# Tuning a minibinder against a halobacterial TlpA

The starting design was a helical minibinder of 92 residues that rested mainly by its fourth helix against the target, a TlpA family protein disulfide reductase from Halobacteria.

Target: MEPLDVETIDASGSSDGTVTVPQRGQVTVLELFATWCSVCESMMSELTTAHERLGDEVQFVSVTNEPLGETVTRADVSAWWTDHEGAWTLGADTGLTLTQRLDAKGVPYTVVFDADNRITWSHRGRTDASKLETVVERARTE

Starting binder: SLLERVLAIKRRLRRIRQDKRRTRSESLAELREIAEEFLELAEEVGYDEEVEEAVEEVRAARASEVVKVLRQLEYELAKIEAIVRRNRRAQQ

Computed backbone of the complex, before any changes:
């Protein structure tokens, strides 16, 4: 996949700006989520565990594809992130460019890219930390 | 047009969000009506599986959950709007 610049949100582990996703030369874990999504809330503990175990060499990015504005604001997303102990890069796909390129049709949606920006694994729905670690390790060695 | 129908639903959802005089029960009742119309639109566009899930959430929702299901419907509508706009460009 050709990399995209994704807008980022100031929150724990994340600052306002942009991030390139996926980043060539790294394995990338990308999570699409929405703050209304209860399964996405439950995924945060699994993502936290995987993030802690896999370390900083893996790019972790969570991106909300909610329409940000009057109903859901950047501050609402930042508060949600803090409430669920997020500690890595937090972005927004307000133009839906990333969502459309991935053909993502629901949340949570998890994608793993290898160091050459190829999708090696994707899943709609809940994923536990050990499964995620397994697919990331495969992306590192293959 | 499909886009006009999308924008009409969007305006109805915005009115529910902005009208402070409505009770949560009144808002939920209108959300249920909108959800049914929205499912018909989603079927015409081929994005109905995701909207069926959202409609089930609206049908099951309690009044305390009205903000959550409103956000979910707005989320799905944004996806359909993107599909409809993309399809219009492809036809030009």
């Amino acid at each position: 996949m050709e990399p995209l610049d994704v807008e980022t949100i100031d929150a724990s582990g994340s600052s306002d700006g942009t991030v390139t996703v996926p980043q060539r030369g790294q394995v990338t874990v990308l999570e699409l989520f929405a703050t209304w999504c209860s399964v996405c809330e439950s995924m945060m503990s699994e993502l936290t565990t995987a993030h802690e175990r896999l370390g900083d060499e893996v790019q972790f990015v969570s991106v909300t594809n909610e329409p940000l504005g009057e109903t859901v604001t950047r501050a609402d997303v930042s508060a949600w992130w803090t409430d669920h102990e997020g500690a890595w890069t937090l972005g927004a796909d307000t133009g839906l460019t990333l969502t459309q390129r991935l053909d993502a049709k629901g949340v949570p949606y998890t994608v793993v890219f290898d160091a050459d920006n190829r999708i090696t694994w994707s899943h709609r729905g809940r994923t536990d930390a050990s499964k995620l670690e397994t697919v990331v390790e495969r992306a590192r060695t293959e | 047009s499909l886009l006009e129908r999308v924008l009409a639903i969007k305006r109805r959802l915005r009115r529910i969000r902005q009208d402070k005089r409505r009770t949560r029960s009144e808002s939920l009742a209108e959300l249920r009506e909108i959800a049914e119309e929205f499912l018909e639109l989603a079927e015409e566009v081929g994005y109905d599986e995701e909207v069926e899930e959202a409609v089930e959430e609206v049908r099951a929702a309690r009044a305390s959950e009205v903000v959550k299901v409103l956000r979910q419907l707005e989320y799905e509508l944004a996806k359909i709007e993107a599909i409809v706009r993309r399809n219009r460009r492809a036809q030009q």

Along helix 4, the binder's K68, R71, Q72 and Y75 gathered around W36, a tryptophan in a target loop, while K79 lay against the target's L96 and T99. From helix 1, R14 and R17 formed salt bridges with target E70. From helix 3, E50 touched target K105, and E53 paired with target R124.

All structures and binding effects here are computed, and confirming them would take experiments. Each trial changed the template, meaning the best design so far.

## Trial 1: R14M

R14M, in helix 1, was predicted to weaken binding. The arginine had formed a salt bridge with target E70, whereas the neutral methionine found no lasting partner. Losing that charge pair probably explained the setback, and the starting design remained the template.

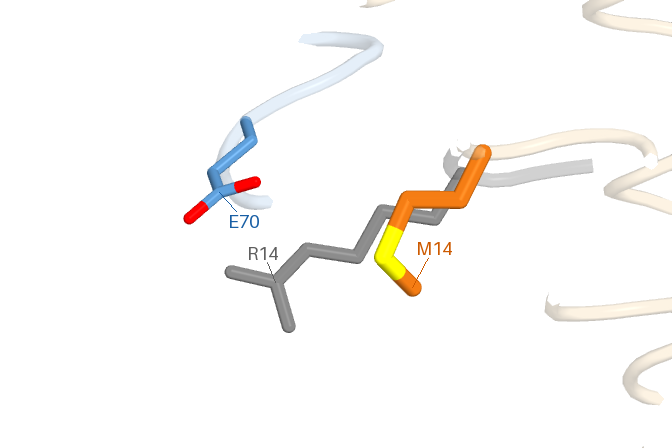
R14M beside target E70, with the old side chain in gray, the new one in orange and the target in blue. Throughout, dashed lines are the polar contacts of just the one model drawn; the description keeps to bonds found in a majority of the models.

## Trial 2: Y75T

Y75T, in helix 4, was predicted to weaken binding sharply. The tyrosine had nestled among target A34, W36, N65, E66 and V107 and hydrogen-bonded to N65. With threonine, the binder could not be placed reliably, suggesting that in these surroundings the smaller side chain could not stand in for the ring. The change was dropped.

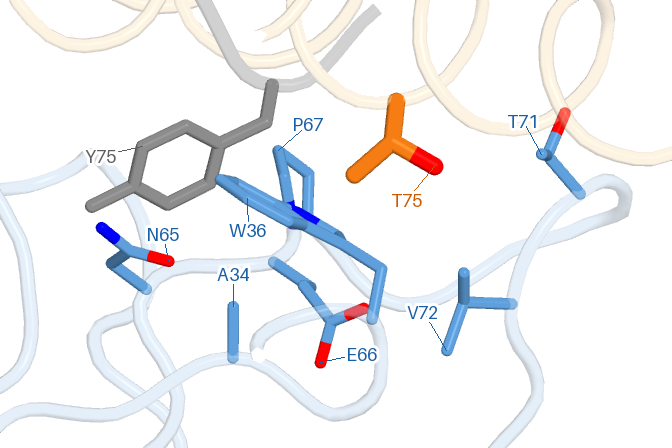
Y75T among target residues including W36, N65 and E66.

## Trial 3: A82R

Predicted binding weakened with A82R, farther along helix 4. The alanine had only grazed target L96 and Q100. A long, charged side chain may have been hard to fit there, though the variant's position on the target was too uncertain to show a clash. Alanine stayed.

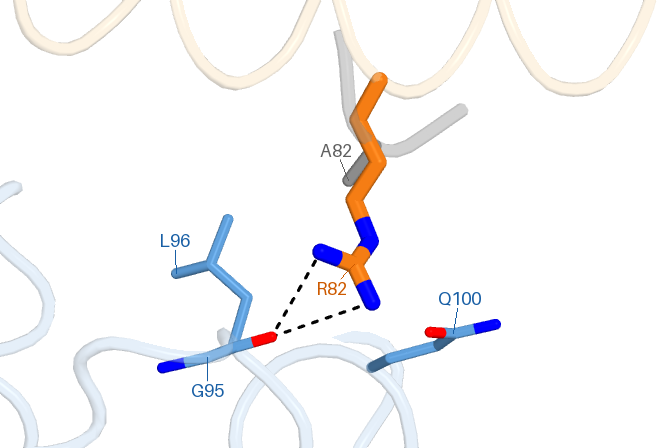
A82R near target G95, L96 and Q100.

## Trial 4: E50L+Y75T

Together, E50L+Y75T were predicted to weaken binding, and neither was kept. Leucine removed the negative charge that helix 3 had held against target K105, while threonine again removed the ring beside target W36. No dependable arrangement of the complex emerged, so contacts could not reveal what the leucine contributed.

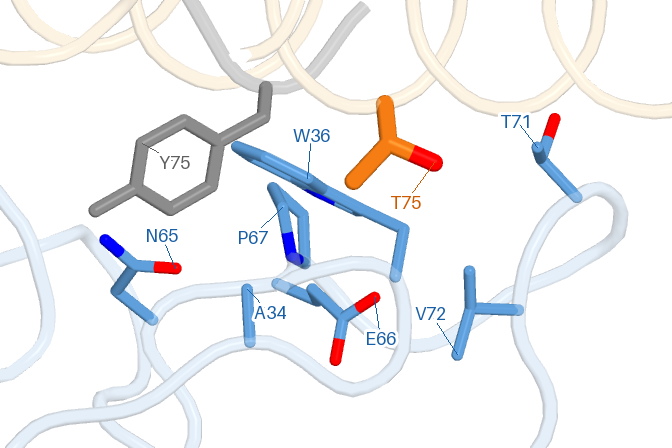
The Y75T change, with nearby target residues including W36, N65 and E66.

## Trial 5: R59A+Q72R

The pair R59A+Q72R was predicted to strengthen binding and became the template. Position 59, in helix 3, had no stable contact with the target in either form. In helix 4, R72 leaned on target W36 as the glutamine had, despite bringing its positive charge near target R124. Elsewhere, binder K79 gained a hydrogen bond to the backbone of target N65, and binder E74 stopped packing against target T71.

Arginine's flat, charged tip often sits well against an aromatic ring, which could explain the gain, but the trial did not separate the two changes.

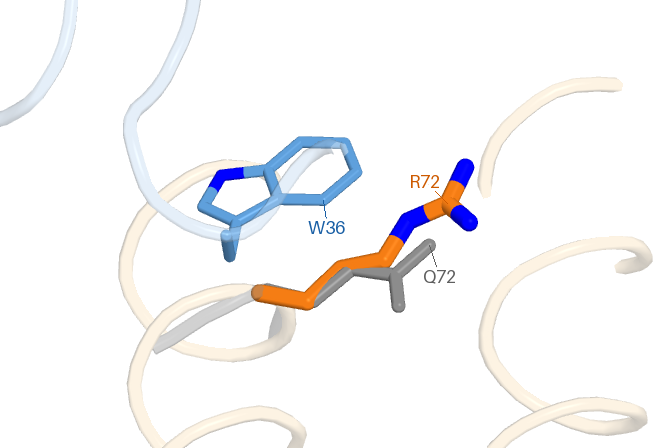
Q72R next to target W36.

## Trial 6: E50D+Y75F

With E50D+Y75F, binding was predicted to weaken greatly, so the template stood. Aspartate kept the charge beside target K105 but shortened its reach. Phenylalanine kept the ring but lacked the hydroxyl, the likely source of the hydrogen bond to target N65. The binder had no convincing placement, and either of these conservative-looking changes could have been responsible.

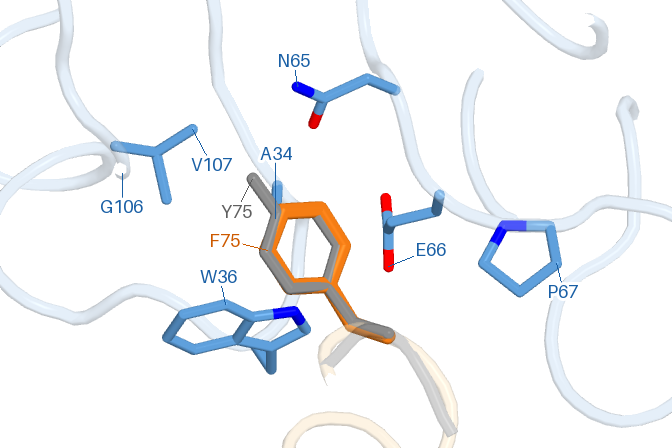
Y75F among target residues including W36, N65, E66 and V107.

## Trial 7: R71N+E76R

R71N+E76R, both in helix 4, was predicted to weaken binding severely and was discarded. Binder R71 had touched target W36, T71 and V72, hydrogen-bonded to the T71 backbone and formed a salt bridge with target D76. Binder E76 had merely brushed W36.

The variant's orientation was unresolved. A polar asparagine may have suited the spot beside the tryptophan poorly, or the charge reversal at position 76 may have been disruptive.

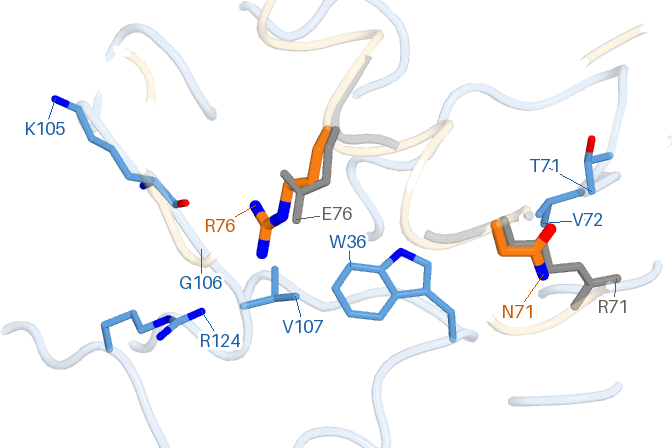
R71N+E76R laid onto the earlier design's pose, with target residues including W36, T71, K105 and R124.

## Trial 8: Y47G+R72Q

Y47G+R72Q brought a large predicted weakening of binding and was not adopted. Glycine erased the contact between binder Y47, in helix 3, and target K105, while the restored Q72 still lay against target W36. Binder K79 left target L96 and switched its hydrogen bond from the backbone of target N65 to that of K105.

New packing of binder E50 against target R124, and of binder E74 against target T71, evidently did not compensate. Glycine may also have loosened its helix, although its effect could not be separated from the loss of arginine.

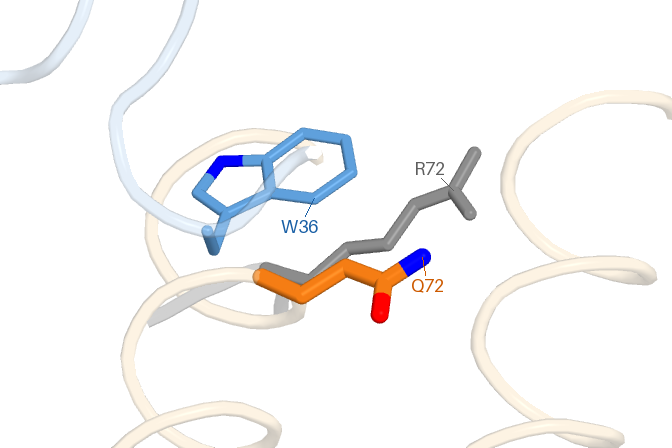
R72Q next to target W36.

## Trial 9: K79I

On its own, K79I in helix 4 was predicted to strengthen binding greatly, and it was carried forward. The lysine had touched target L96 and hydrogen-bonded to the backbone of target N65. Isoleucine gave up the bond and kept the leucine contact. A compact hydrophobic side chain probably suited this patch better than a flexible, charged one, which is costly to draw out of water.

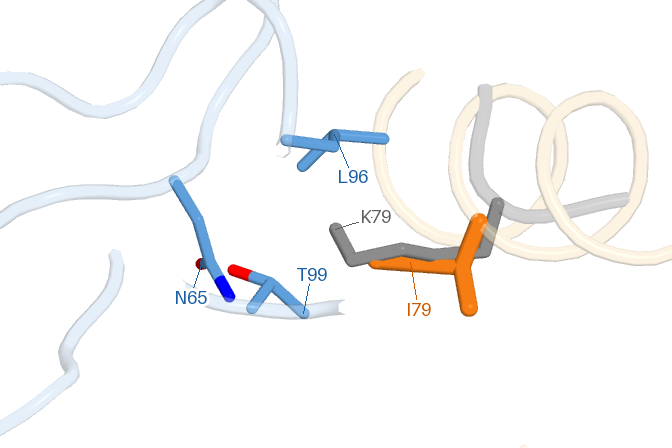
K79I with target N65, L96 and T99.

## Trial 10: E74D+I79L

E74D+I79L left predicted binding essentially unchanged. On helix 4, aspartate preserved the hydrogen bond to target T71, and leucine preserved the packing against target L96. Both positions seemed to tolerate a different shape with similar chemistry. The template kept E74 and I79.

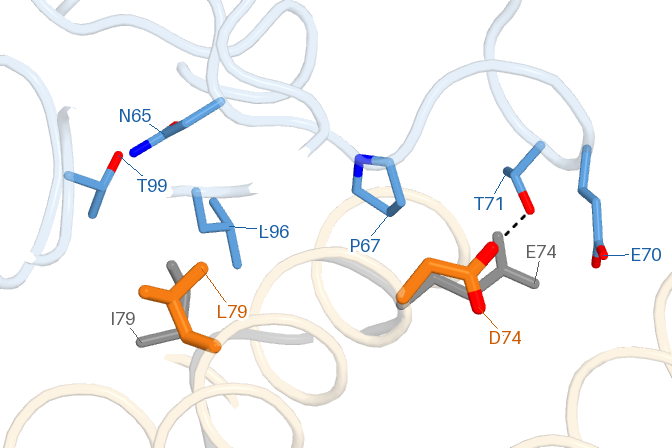
E74D+I79L with target residues including T71, L96 and T99.

## Trial 11: R17M+R71A

Binding was predicted to strengthen with R17M+R71A, which became the template. In helix 1, M17 still rested on target E70 and T71, without the arginine's salt bridge and hydrogen bond. In helix 4, A71 retained only target W36, giving up T71, V72 and D76. Binder Q18 gained a hydrogen bond to target E70, while binder E50 and Y75 eased away from target K105 and A34, respectively.

These contacts, mostly losses, did not explain the gain. Perhaps the arginines' polar bonds had not repaid the cost of immobilizing long, charged side chains.

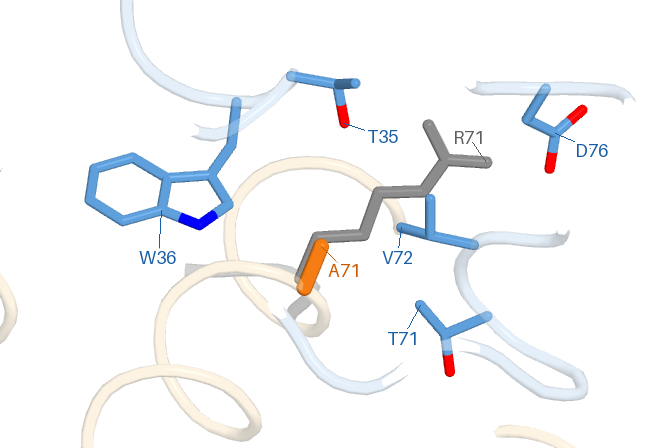
R71A with target T35, W36, T71, V72 and D76.

## Trial 12: Q18A

Q18A, in helix 1, made little difference to predicted binding. Alanine lost both the hydrogen bond and the packing that glutamine had made with target E70. That contact was apparently worth little, possibly because water could satisfy the same polar groups. Q18 remained in the template.

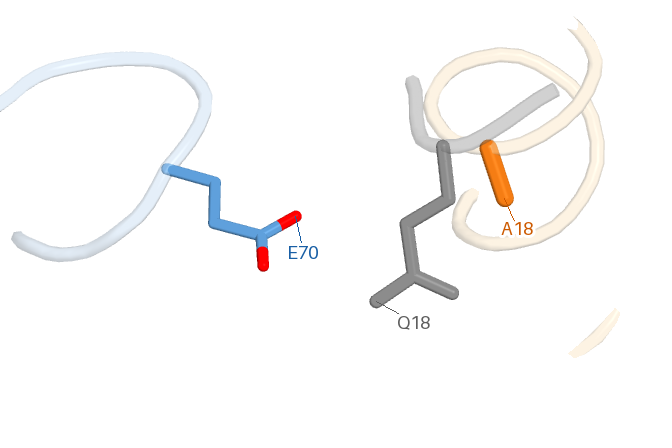
Q18A beside target E70.

## Trial 13: E50T+R72K

The combination E50T+R72K was predicted to weaken binding and was set aside. Binder E50 had skimmed target K105, G106 and R124, of which threonine reached only R124. K72 still met target W36, but binder M17 slipped off target E70. Lysine may have been a poorer partner for the tryptophan than the broader arginine, though the threonine could equally have been the cause.

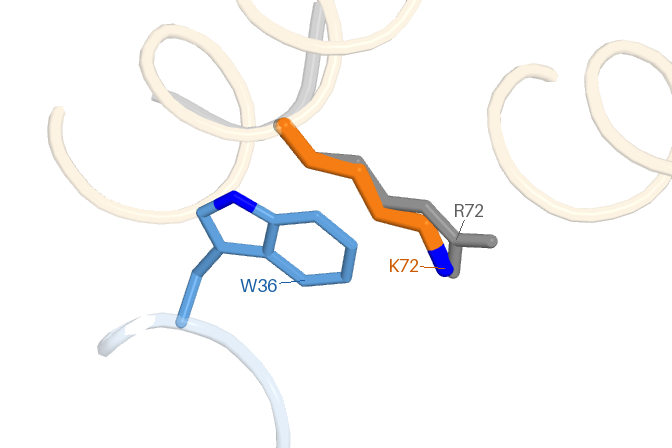
R72K next to target W36.

## Trial 14: E50P+Y75T

E50P+Y75T was predicted to strengthen binding, and both changes entered the template. Proline, early in helix 3, settled against target K105 and G106, which the glutamate had hardly reached. T75 kept the packing with target W36, N65 and E66, and hydrogen-bonded to W36 where tyrosine had bonded to N65. The backbone of binder G46 gained a hydrogen bond to target K105, and binder I79 reached target T99, although binder M17 lost touch with target E70.

Y75T had fared poorly both alone and with E50L. Here the rigid proline, the changes adopted since those trials, or both may have seated the binder in a way that suited a smaller residue.

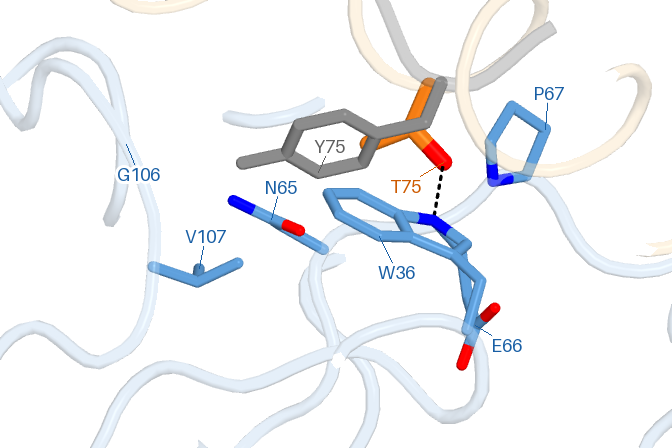
Y75T with target W36, N65, E66, P67, G106 and V107.

## Trial 15: R22M

Predicted binding held about level with R22M. Neither arginine nor methionine made a persistent contact with the target from this binder loop, which fitted the neutral result. The change was not retained.

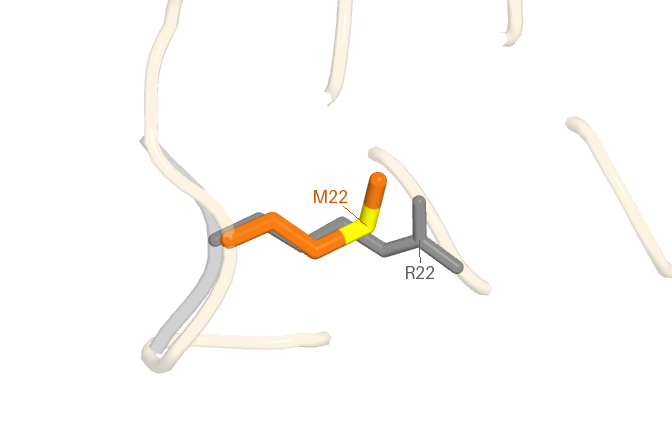
R22M, with no target residue close enough to be drawn.

## Trial 16: L2Q+K68R

L2Q+K68R was predicted to leave binding much as it was, and the template stayed the same. Position 2, in helix 1, did not engage the target with either residue. In helix 4, arginine lay against target W36 just as lysine had, suggesting that either long, positive side chain could serve at position 68.

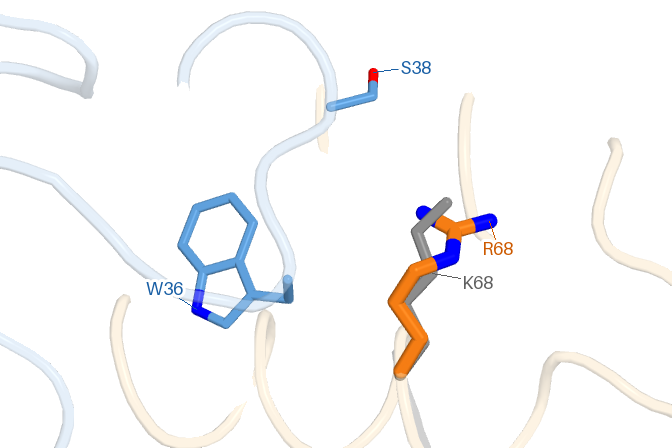
K68R near target W36 and S38.

## Trial 17: M17R

The reversal M17R had no appreciable effect on predicted binding. Arginine kept the contact with target T71 and regained its packing and salt bridge with target E70. Meanwhile, binder E74 traded packing against target T71 for a hydrogen bond to its backbone. The restored charge pair seemed to bring no net benefit, so M17 stayed.

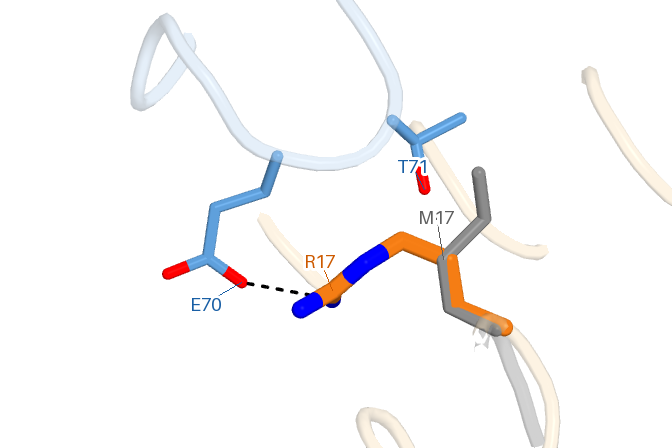
M17R beside target E70 and T71.

## The final design

The best design overall came from trial 14 and carried R17M+E50P+R59A+R71A+Q72R+Y75T+K79I. It was predicted to bind far more strongly than the starting design, and its interface was modelled with confidence.

Final binder: SLLERVLAIKRRLRRIMQDKRRTRSESLAELREIAEEFLELAEEVGYDEPVEEAVEEVAAARASEVVKVLARLETELAIIEAIVRRNRRAQQ

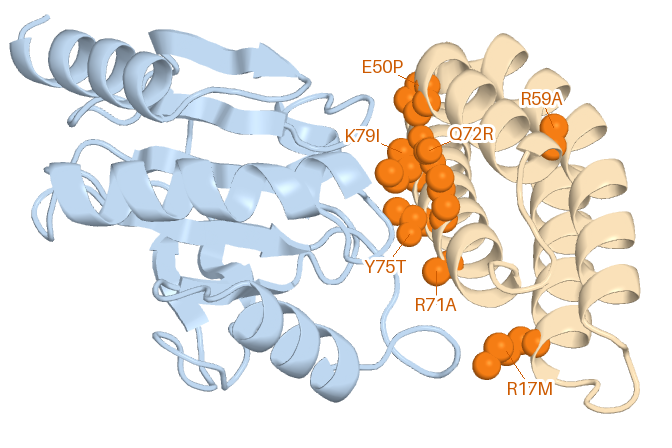
The final complex, with the target in pale blue, the binder in pale orange and the side chains that differ from the start as orange spheres.

## What this target wants from a binder

The predictions favor a helix that covers target W36 and extends to target L96. Binder K68, A71, R72 and T75 surrounded the tryptophan. Position 68 accepted lysine or arginine, alanine sufficed at 71, and arginine was favored at 72, though only ever changed alongside another residue. Position 75 depended on its surroundings, with tyrosine preferred at the start and threonine working later alongside P50. Both offered packing and a hydroxyl group.

The clearest preference is for a hydrophobic side chain at binder position 79, against target L96 and T99. Isoleucine gave a large predicted gain by itself, and leucine appeared comparable. Nearby, the small A82 fitted against target L96 and Q100, while either acidic residue at binder position 74 could hydrogen-bond to target T71.

On the flanks, the favored design set Y47, P50 and the G46 backbone against target K105 and paired E53 with target R124. Binder position 17 took methionine or arginine, whereas R14 appeared worth keeping when tested in the starting design.

The predictions argue against arginine at binder position 82 and against the pairs E50L+Y75T, E50D+Y75F, R71N+E76R, Y47G+R72Q and E50T+R72K, at least in the templates where they were tried. Overall, they favor close packing around target W36, L96 and K105 over simply accumulating salt bridges and hydrogen bonds.